# Reshaping an antibody interface against a helix-turn-helix protein

The target was a helix-turn-helix domain protein from Acidobacteriaceae: MNLSSVGIPSNTNGQDASVNQSYSLPRDISSRFGRRLRELRQSRNLTQLAMAEQFGIDRSFISDVECGRKSISLPTLEVMALGFKLSLSDILRGI

The starting binder was an antibody Fv: VH: EVQLVESGGGLVQPGGSLRLSCAASGFTSDLNPMHWVRQAPGKGLEWVAAIVPRLGNTYYADSVKGRFTISADTSKNTAYLQMNSLRAEDTAVYYCSRYDSKYNSYVWGQGTLVTVSS VL: DIQMTQSPSSLSASVGDRVTITCRASQDIDNALAWYQQKPGKAPKLLIYSANKLQSGVPSRFSGSRSGTDFTLTISSLQPEDFATYYCQQKDKSPYTFGQGTKVEIK

Predicted structure:
Amino acid sequence: MNLSSVGIPSNTNGQDASVNQSYSLPRDISSRFGRRLRELRQSRNLTQLAMAEQFGIDRSFISDVECGRKSISLPTLEVMALGFKLSLSDILRGI
Amino acid sequence: EVQLVESGGGLVQPGGSLRLSCAASGFTSDLNPMHWVRQAPGKGLEWVAAIVPRLGNTYYADSVKGRFTISADTSKNTAYLQMNSLRAEDTAVYYCSRYDSKYNSYVWGQGTLVTVSS
Amino acid sequence: DIQMTQSPSSLSASVGDRVTITCRASQDIDNALAWYQQKPGKAPKLLIYSANKLQSGVPSRFSGSRSGTDFTLTISSLQPEDFATYYCQQKDKSPYTFGQGTKVEIK
């Protein structure tokens, strides 16, 4: 079963309830990025506070993103990629 | 050795403008945020503003929003604080501070005095 | 904004005394709290980061602790060089607000 075609948002009405149910089985995109971010941070031996101080991002925001509570903008993603010394494609690897 | 040097302080009348500079040297990274913290004579510390130099993300205390603008020139490793519509309560020593990730520490300058008085 | 309520505003103590200074955050800030020492005419000096971690070069008589939103700086045996003003600062969310300060004076 290919879940990627179900998870791609389009301006089609009537898919929200079934798409939301599909995402409860796999983690949603915010949760998947949050786990990726935590892995990247931890692999560099950074606490959330140390990352916040080095990247100039609020610690509370890092926590919210890692927990899947907040989405990330492309400008903020670029800050993270630069801080980790990764390309944008690399920071999103495996999501 | 790492250093921060503030400059641009002075005497200015209420409603006037002043631009502070914070020149950084000796840092291994020019991406770490730069902060301004002020201290009115005989009073406590007040965080004022910060900038992420590479991308220009800025943050302000409510007391200065709309009047102060923080900026950076990454080629000069320098942050600036443009202060407009100055008030008597803006009188303070202005410090800049920057995280030094090599030593897990904050470096502070020695401060520059801004006096807003008729 | 996160309010940091620091107490006491001042205290008098003798060399050798145990001194305790507290800060309360108006909301949960995790462990994102720093303690600074400032002497007249000087920039602040970091003592404690992440609520309880001692900065390099700071004597071990300084310690920090956390209970929920309450944070404590302790000087176990006050020395002559410790007479200064102490500030807490939350580092969880901008604006990164300070406490009002605690002046420690010689008795």
């Amino acid at each position: 079963m290919n879940l990627s075609s179900v998870g791609i948002p389009s301006n089609t009405n009537g898919q929200d309830a079934s798409v939301n149910q599909s995402y409860s089985l796999p983690r949603d995109i915010s949760s998947r990025f949050g786990r990726r971010l935590r892995e990247l941070r931890q692999s560099r031996n950074l606490t959330q506070l140390a990352m916040a101080e080095q990247f100039g991002i609020d610690r509370s925001f890092i926590s919210d993103v890692e927990c899947g509570r907040k989405s990330i903008s492309l400008p903020t993603l670029e800050v993270m990629a630069l801080g980790f010394k990764l390309s944008l494609s690399d920071i999103l690897r495996g999501i | 050795e790492v250093q921060l040097v503030e400059s641009g302080g002075g005497l200015v009348q209420p409603g006037g403008s002043l631009r502070l500079s914070c020149a950084a040297s000796g840092f291994t990274s020019d991406l770490n945020p730069m902060h301004w913290v002020r201290q009115a004579p005989g009073k406590g510390l007040e965080w004022v503003a910060a900038i992420v130099p590479r991308l220009g993300n800025t943050y302000y205390a409510d007391s200065v929003k709309g009047r102060f603008t923080i900026s950076a020139d990454t080629s000069k490793n320098t942050a600036y604080l443009q202060m407009n519509s100055l008030r008597a309560e803006d009188t303070a020593v202005y410090y800049c501070s920057r995280y030094d990730s090599k030593y897990n520490s904050y470096v502070w300058g020695q401060g520059t005095l801004v006096t807003v008085s008729s | 904004d996160i309010q940091m309520t620091q107490s006491p505003s001042s205290l008098s103590a003798s060399v050798g005394d145990r001194v305790t200074i507290t800060c309360r955050a108006s909301q949960d800030i995790d462990n994102a709290l720093a303690w600074y020492q400032q002497k007249p005419g000087k920039a602040p000096k970091l003592l404690i980061y992440s609520a309880n971690k001692l900065q390099s070069g700071v004597p071990s008589r300084f310690s920090g602790s956390r209970s929920g939103t309450d944070f404590t700086l302790t000087i176990s045996s006050l020395q002559p060089e410790d007479f200064a003003t102490y500030y807490c600062q939350q580092k969880d969310k901008s604006p990164y607000t300070f406490g009002q300060g605690t002046k420690v004076e010689i008795k």

HC and LC denote the heavy and light chains, and numbering is sequential along each chain rather than following an antibody scheme. All structures and outcomes here were computed, and experiments might tell a different story.

The site centered on a target loop, Gly56 to Asp58. The helix before it presented Leu49, Glu53 and Gln54, and the helix after it presented Arg59 and Ser60. A further helix added a largely nonpolar patch around Val79 and Leu82. The HC lay over that patch, Gly56, Glu53 and Gln54, while the LC faced Leu49 and Asp58 to Ser60.

Each variant was built on the baseline, the best design up to that point, and compared with it.

## 1. HC Y106Q and LC D92S

HC Tyr106, in CDR-H3, packed against target Glu53 and hydrogen-bonded to it. LC Asp92, in CDR-L3, made backbone hydrogen bonds with target Arg59 and Ser60, formed a salt bridge with the arginine and rested against the serine.

Computed binding went down sharply, and the variant had no reliable placement on the target. Losing the aromatic ring, the negative charge or both could have been responsible. The baseline stayed.

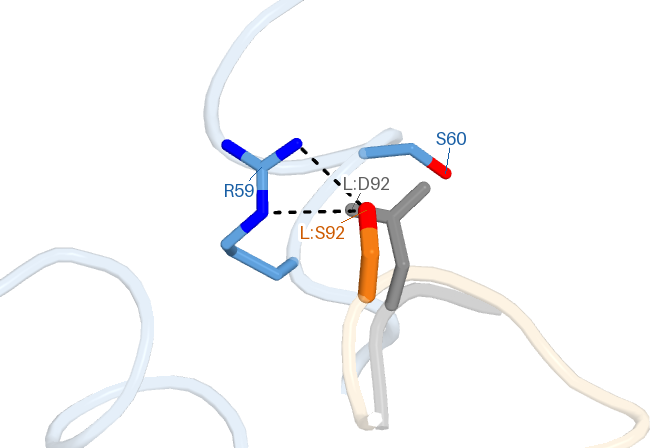
LC D92S is shown with target Arg59 and Ser60, with the old side chain gray, the new one orange and target residues blue, as in all close-ups. Here and below, any dashes link polar atoms that lie close in one sampled model; some don't hold up in repeat predictions, and the text doesn't count them.

## 2. LC A32L and D92E

LC Ala32, in CDR-L1, sat against target Leu49, and LC Asp92 held target Arg59 and Ser60. Both replacements added size while preserving chemical character.

The pair was predicted to be very harmful and was dropped. No dependable binding geometry emerged. Leucine may have crowded Leu49, or the longer glutamate may have been unable to keep the salt bridge and backbone bonds together.

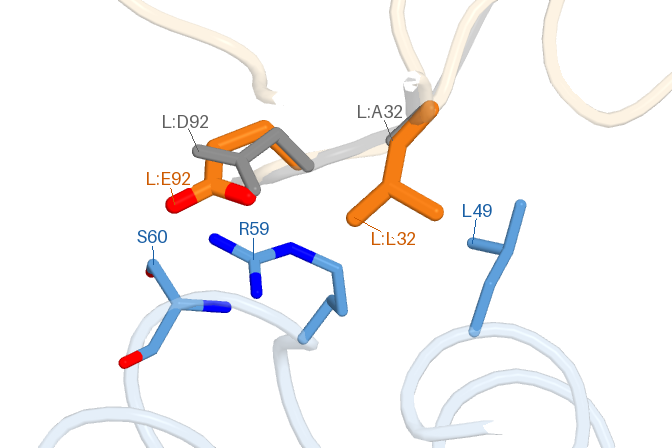
LC D92E and A32L are shown with target Leu49, Arg59 and Ser60, with the variant laid onto the earlier design's pose.

## 3. HC Y59S and LC S50L

HC Tyr59, in CDR-H2, hydrogen-bonded to the backbone of target Gly56. LC Ser50, in CDR-L2, only grazed target Leu49.

Predicted affinity fell, so neither replacement was kept. LC Leu50 packed against Leu49 and LC Asp30 gained a salt bridge with target Arg59, but HC Ser59 made no lasting contact and HC Tyr99 lost target Gln54. Serine was probably too short to reach Gly56, though the cost could not be assigned to one replacement.

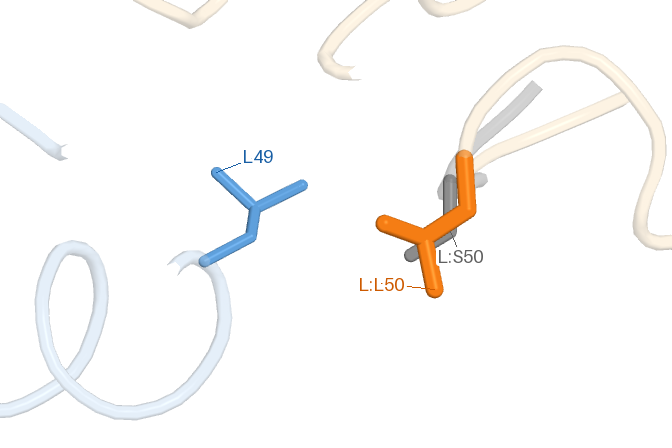
LC S50L is shown beside target Leu49.

## 4. HC N32Y

HC Asn32, in CDR-H1, made only glancing contact with target Gln54.

With tyrosine there, computed binding went up, and this variant became the baseline. The new side chain packed against Gln54. Even a polar residue offers methylene groups and a flat amide face, and the broad ring probably covered surface that asparagine had left exposed.

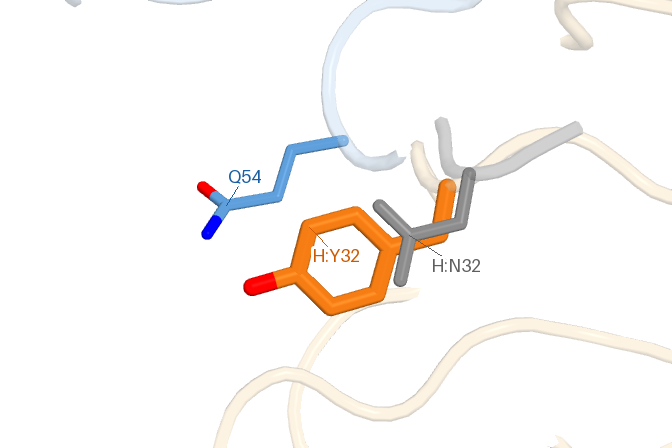
HC N32Y is shown beside target Gln54.

## 5. LC S94A and Y96H

Both residues, in CDR-L3, hydrogen-bonded to target Asp58, LC Ser94 through its backbone and LC Tyr96 through its side chain.

Predicted affinity fell steeply, and the baseline was retained. Ala94 preserved the backbone bond, but His96 had no stable target contact. HC Leu31 and Leu55 also lost target Leu82. Histidine's shorter reach is a plausible cause, although the missing serine hydroxyl could have contributed.

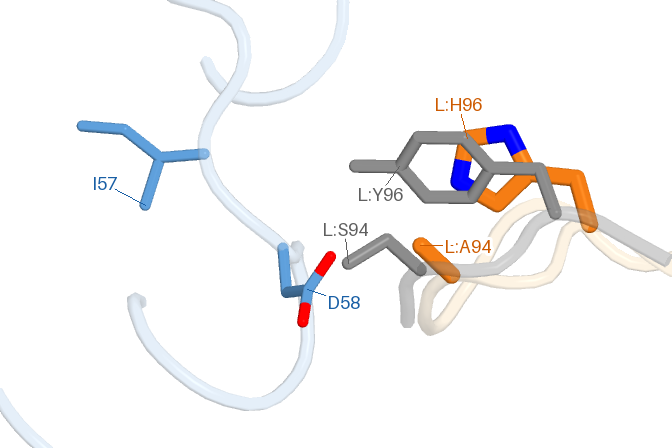
LC S94A and Y96H are shown with target Ile57 and Asp58.

## 6. HC P33K

HC Pro33, in CDR-H1, lay against target Gln54 and Gly56.

Lysine was predicted to be harmful and was not adopted. It packed against target Gly56 and Ile57 and formed a salt bridge with Asp58, while LC Lys93 gained contact with target Ser60. However, position 33 no longer touched Gln54, HC Leu31 and Leu55 lost target Leu82, and Leu55 also lost target Glu78. The new charge pair apparently did not repay the disturbed packing.

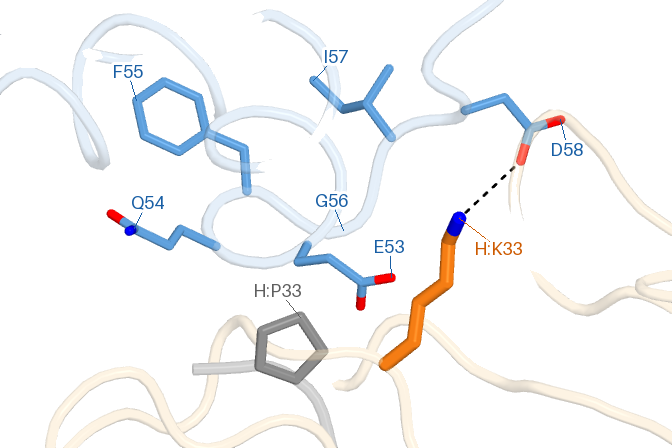
HC P33K is shown with the target stretch from Glu53 to Asp58.

## 7. HC Y99K

HC Tyr99, in CDR-H3, packed across target Glu53 and Gln54.

Computed binding went down, leaving the baseline in place. Lys99 kept contact with Glu53 and formed a salt bridge with it, but left Gln54. HC Leu31 also lost target Leu82, and HC Leu55 lost target Glu78. Charged groups give up favorable interactions with water when they pair, so the bridge may have been worth less than the packing it displaced.

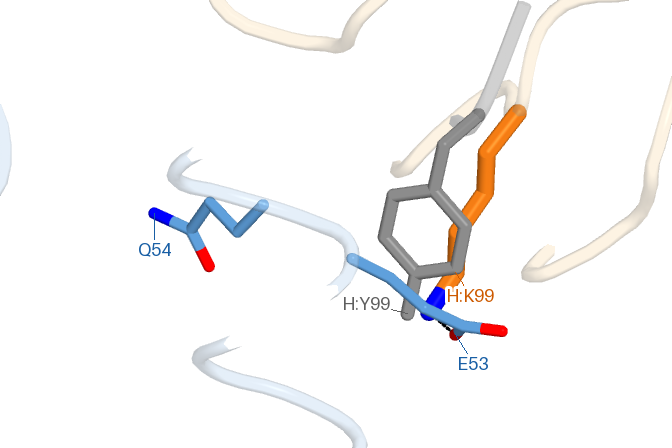
HC Y99K is shown with target Glu53 and Gln54.

## 8. LC S94T

LC Ser94 used its backbone to hydrogen-bond to target Asp58. Threonine added just a methyl group.

This small replacement was predicted to be highly harmful and was discarded. The antibody shifted on the target, leaving Thr94 without the Asp58 bond and only brushing target Leu82. Since alanine had preserved that bond, the likely problem was threonine's branch next to the backbone, which can crowd neighbors or alter a loop's shape.

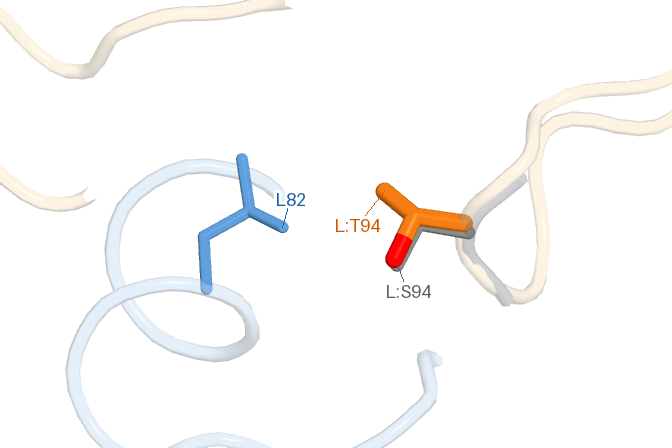
LC S94T is shown with target Leu82, with the old binder laid onto the new pose.

## 9. HC P33L

Leucine, a larger nonpolar residue, replaced HC Pro33 where it touched target Gln54 and Gly56.

Predicted affinity fell, and proline stayed. Leu33 kept Gly56 but not Gln54, and HC Leu55 lost target Glu78 and Leu82. Lysine had caused similar losses, suggesting that proline's compact ring or its restraint on the backbone helped seat the HC loops.

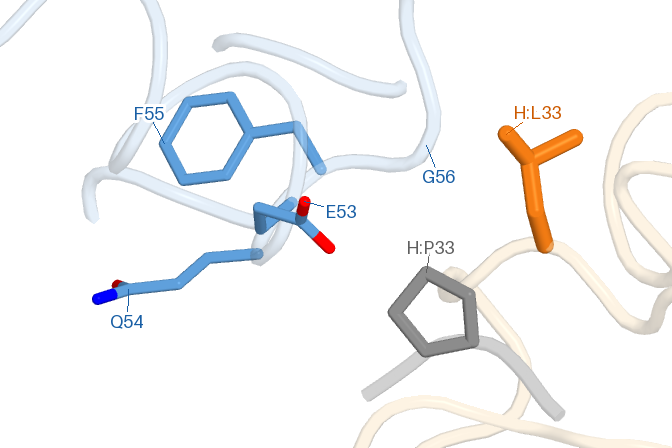
HC P33L is shown with target Glu53, Gln54, Phe55 and Gly56.

## 10. HC L31M

HC Leu31, in CDR-H1, packed against target Leu82 in the nonpolar patch.

Methionine sent computed binding far down and was not carried forward. It touched target Gly83 instead, and HC Arg54 also lost its packing against Leu82. The longer side chain may have unsettled this edge of the interface, but the contacts did not explain so large a drop.

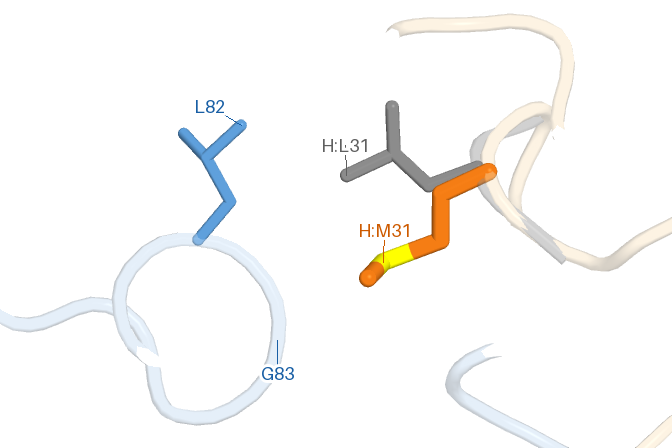
HC L31M is shown with target Leu82 and Gly83.

## 11. LC K93S

LC Lys93, in CDR-L3, rested against target Asp58.

The replacement was predicted to be harmful, so the baseline held. Ser93 hydrogen-bonded to target Ser60 but gave up Asp58. Lysine's long chain, and perhaps its positive charge near that acid, seemed more useful than the new bond.

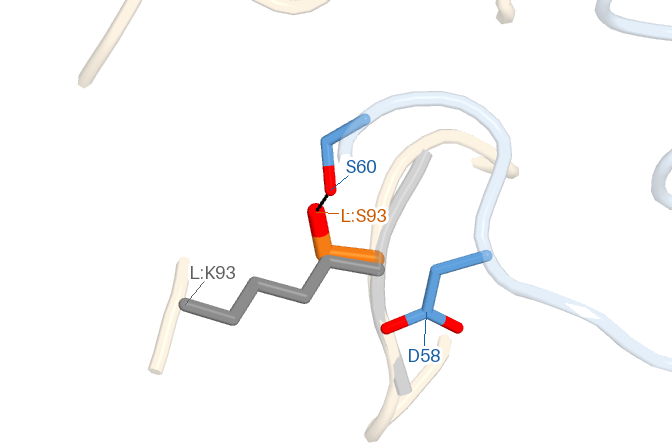
LC K93S is shown with target Asp58 and Ser60.

## 12. LC S50L and Y96F

LC Ser50 made marginal contact with target Leu49, while LC Tyr96 hydrogen-bonded to target Asp58. Phenylalanine kept the ring without its hydroxyl.

Predicted affinity fell drastically, no credible pose was found, and the pair was set aside. S50L had been compatible with a bound pose in variant 3, which cast more suspicion on the lost hydroxyl. That reading fitted variant 5 too, although position 96 was not changed alone in either case.

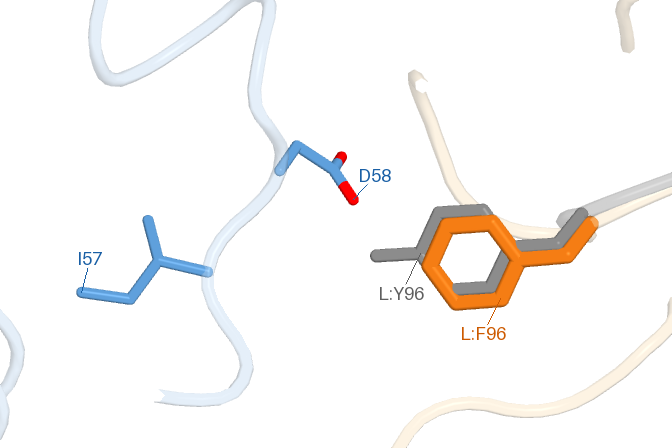
LC Y96F is shown with target Ile57 and Asp58, with the variant laid onto the earlier design's pose.

## 13. LC D30E and K93H

LC Asp30, in CDR-L1, packed against target Arg59, and LC Lys93 against neighboring Asp58.

Together the replacements were predicted to be severely harmful, and neither was kept. The binding geometry became too uncertain to interpret. Histidine is shorter than lysine and usually neutral, while glutamate moves the acidic group outward, so either might have spoiled the fit.

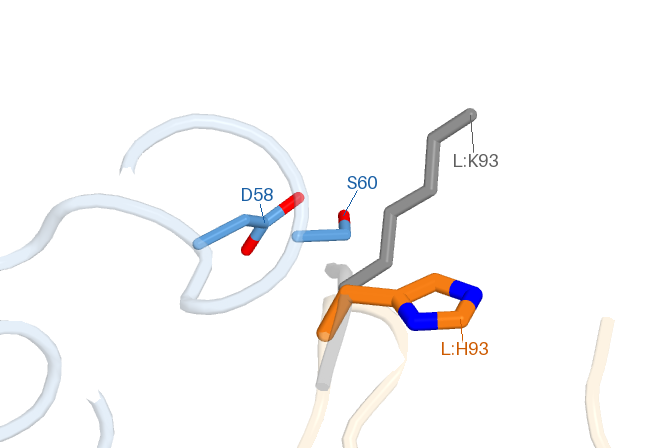
LC K93H is shown with target Asp58 and Ser60.

## 14. HC N57F

HC Asn57, in CDR-H2, just skimmed target Val79.

Phenylalanine was predicted to be harmless but offered no clear gain, so the baseline remained. Its ring packed against target Pro75, Thr76 and Val79. The contacts did not explain why this extra packing brought no benefit.

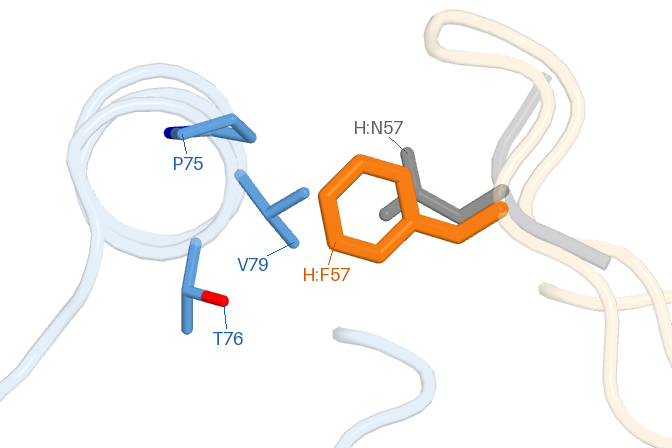
HC N57F is shown with target Pro75, Thr76 and Val79.

## 15. LC D92S

LC Asp92, with its salt bridge to target Arg59 and backbone bonds to Arg59 and Ser60, was now replaced on its own.

Computed binding dropped sharply, and aspartate stayed. Again there was no trustworthy pose. Serine could in principle make the same backbone bonds, so the carboxylate probably anchored the arrangement. D92S may therefore have been enough to account for variant 1, leaving the effect of HC Y106Q unknown.

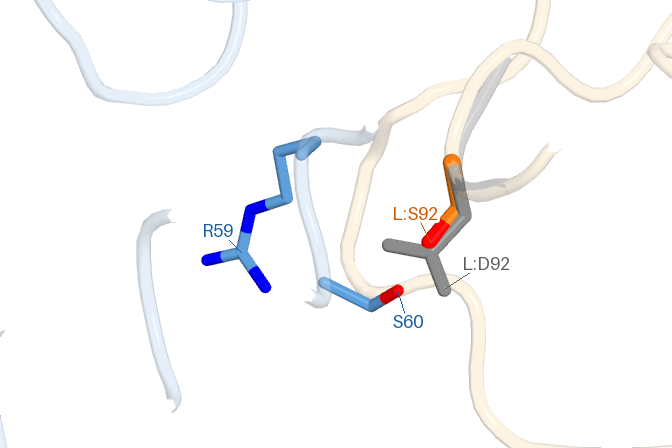
LC D92S is shown with target Arg59 and Ser60.

## 16. HC L31S and V52N

HC Leu31 packed against target Leu82, and HC Val52, in CDR-H2, against target Gly56. Both became polar residues.

Predicted affinity rose, and both replacements entered the baseline. The antibody shifted, with Ser31 making no lasting contact and Asn52 hydrogen-bonding to the backbone of target Gln54 and Phe55. HC Asn57 gained a bond to the Phe55 backbone. HC Leu55 traded target Glu78 for Phe55 and Gly83, while HC Arg54 stopped packing against Leu82.

Backbone carbonyls at the end of a helix often lack partners, which could explain why an amide suited this spot. Shrinking position 31 may also have allowed the shift, so the gain belonged to the pair.

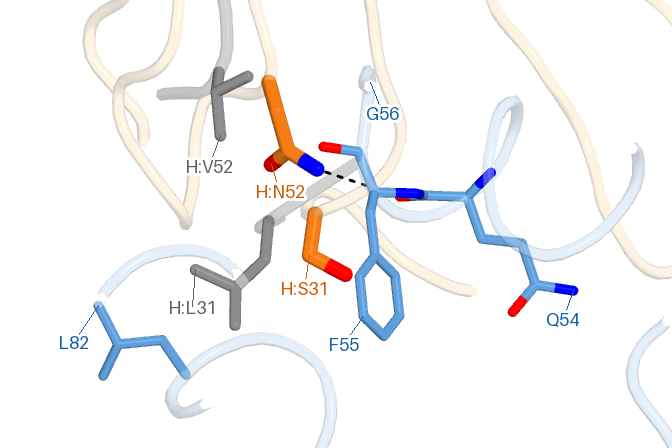
HC V52N and L31S are shown with target Gln54, Phe55, Gly56 and Leu82.

## 17. HC N57Q

In the new baseline, HC Asn57 hydrogen-bonded to the backbone of target Phe55 and Gly56 and packed against Val79.

Computed binding was essentially unchanged, and asparagine was retained. The pose moved, and Gln57 only grazed target Gly56 and Thr76. HC Asn52 lost its bond to target Gln54, and HC Leu55 lost target Phe55 and Leu82. Why these losses cost so little was unclear.

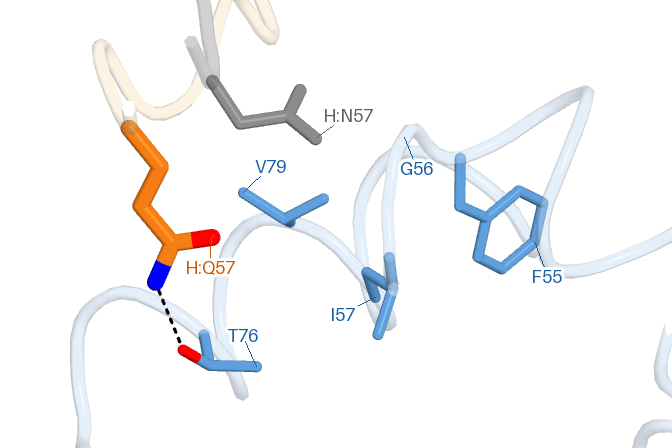
HC N57Q is shown with target Phe55, Gly56, Ile57, Thr76 and Val79.

## 18. HC Y99L

HC Tyr99 still lay across target Glu53 and Gln54.

Leucine was predicted to be helpful and was carried forward. It packed against the same residues, so the contacts alone did not explain the gain. Taken with the lysine result, this suggested that the position suited nonpolar packing across both side chains, which the smaller leucine may have provided more snugly.

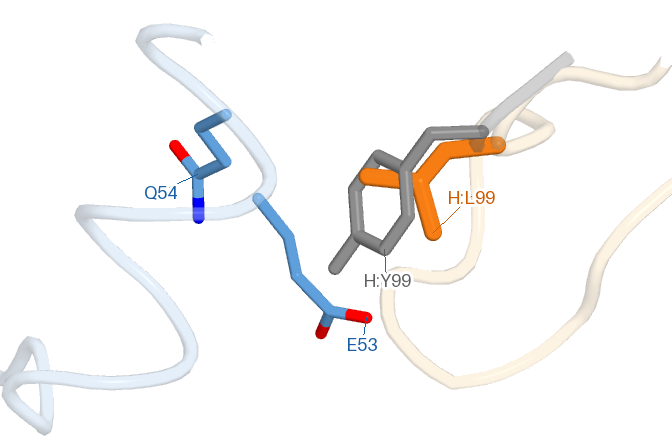
HC Y99L is shown with target Glu53 and Gln54.

## The final design

Variant 18 was the best overall, combining HC L31S, N32Y, V52N and Y99L with an unchanged LC. Its predicted affinity was far above that of the starting antibody, and its interface was modelled with confidence. In that model, LC Lys91 also formed a salt bridge with target Glu53, and HC Arg54 hydrogen-bonded to the backbone of target Leu82.

The final sequence was: VH: EVQLVESGGGLVQPGGSLRLSCAASGFTSDSYPMHWVRQAPGKGLEWVAAINPRLGNTYYADSVKGRFTISADTSKNTAYLQMNSLRAEDTAVYYCSRLDSKYNSYVWGQGTLVTVSS VL: DIQMTQSPSSLSASVGDRVTITCRASQDIDNALAWYQQKPGKAPKLLIYSANKLQSGVPSRFSGSRSGTDFTLTISSLQPEDFATYYCQQKDKSPYTFGQGTKVEIK

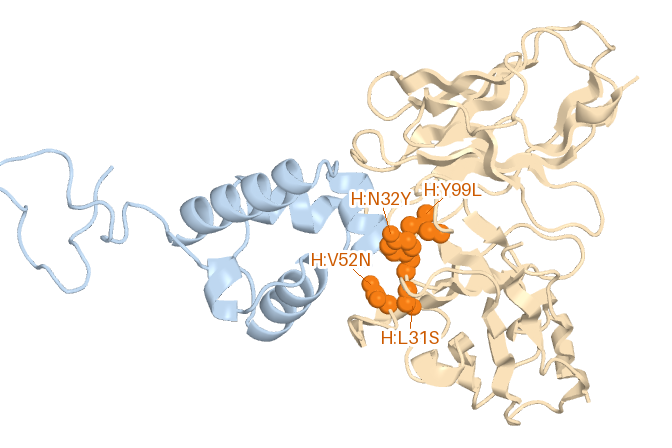
The whole final complex is shown with the target pale blue, the binder pale orange and the side chains that differ from the start as orange spheres.

## What this target wants from a binder

At target Asp58, Arg59 and Ser60, the predictions favored a precise polar fit from CDR-L3. That meant aspartate at LC 92, lysine at LC 93, a small unbranched residue such as serine at LC 94 and, on less direct evidence, tyrosine at LC 96.

Around target Glu53 and Gln54, they favored close packing from tyrosine at HC 32, proline at HC 33 and leucine at HC 99. The target backbone from Gln54 to Gly56 suited hydrogen-bond donors: asparagine at HC 52, introduced with serine at HC 31, and probably tyrosine at HC 59. HC Leu55 covered the nonpolar patch, while HC 57 tolerated quite different side chains.

The predictions argued against removing the charge at LC 92, shortening LC 93 to serine, branching LC 94, enlarging HC 33 or placing methionine at HC 31. They also discouraged trading established packing for a new salt bridge, since lysine at HC 33 or HC 99 found its acidic partner and still lowered computed binding.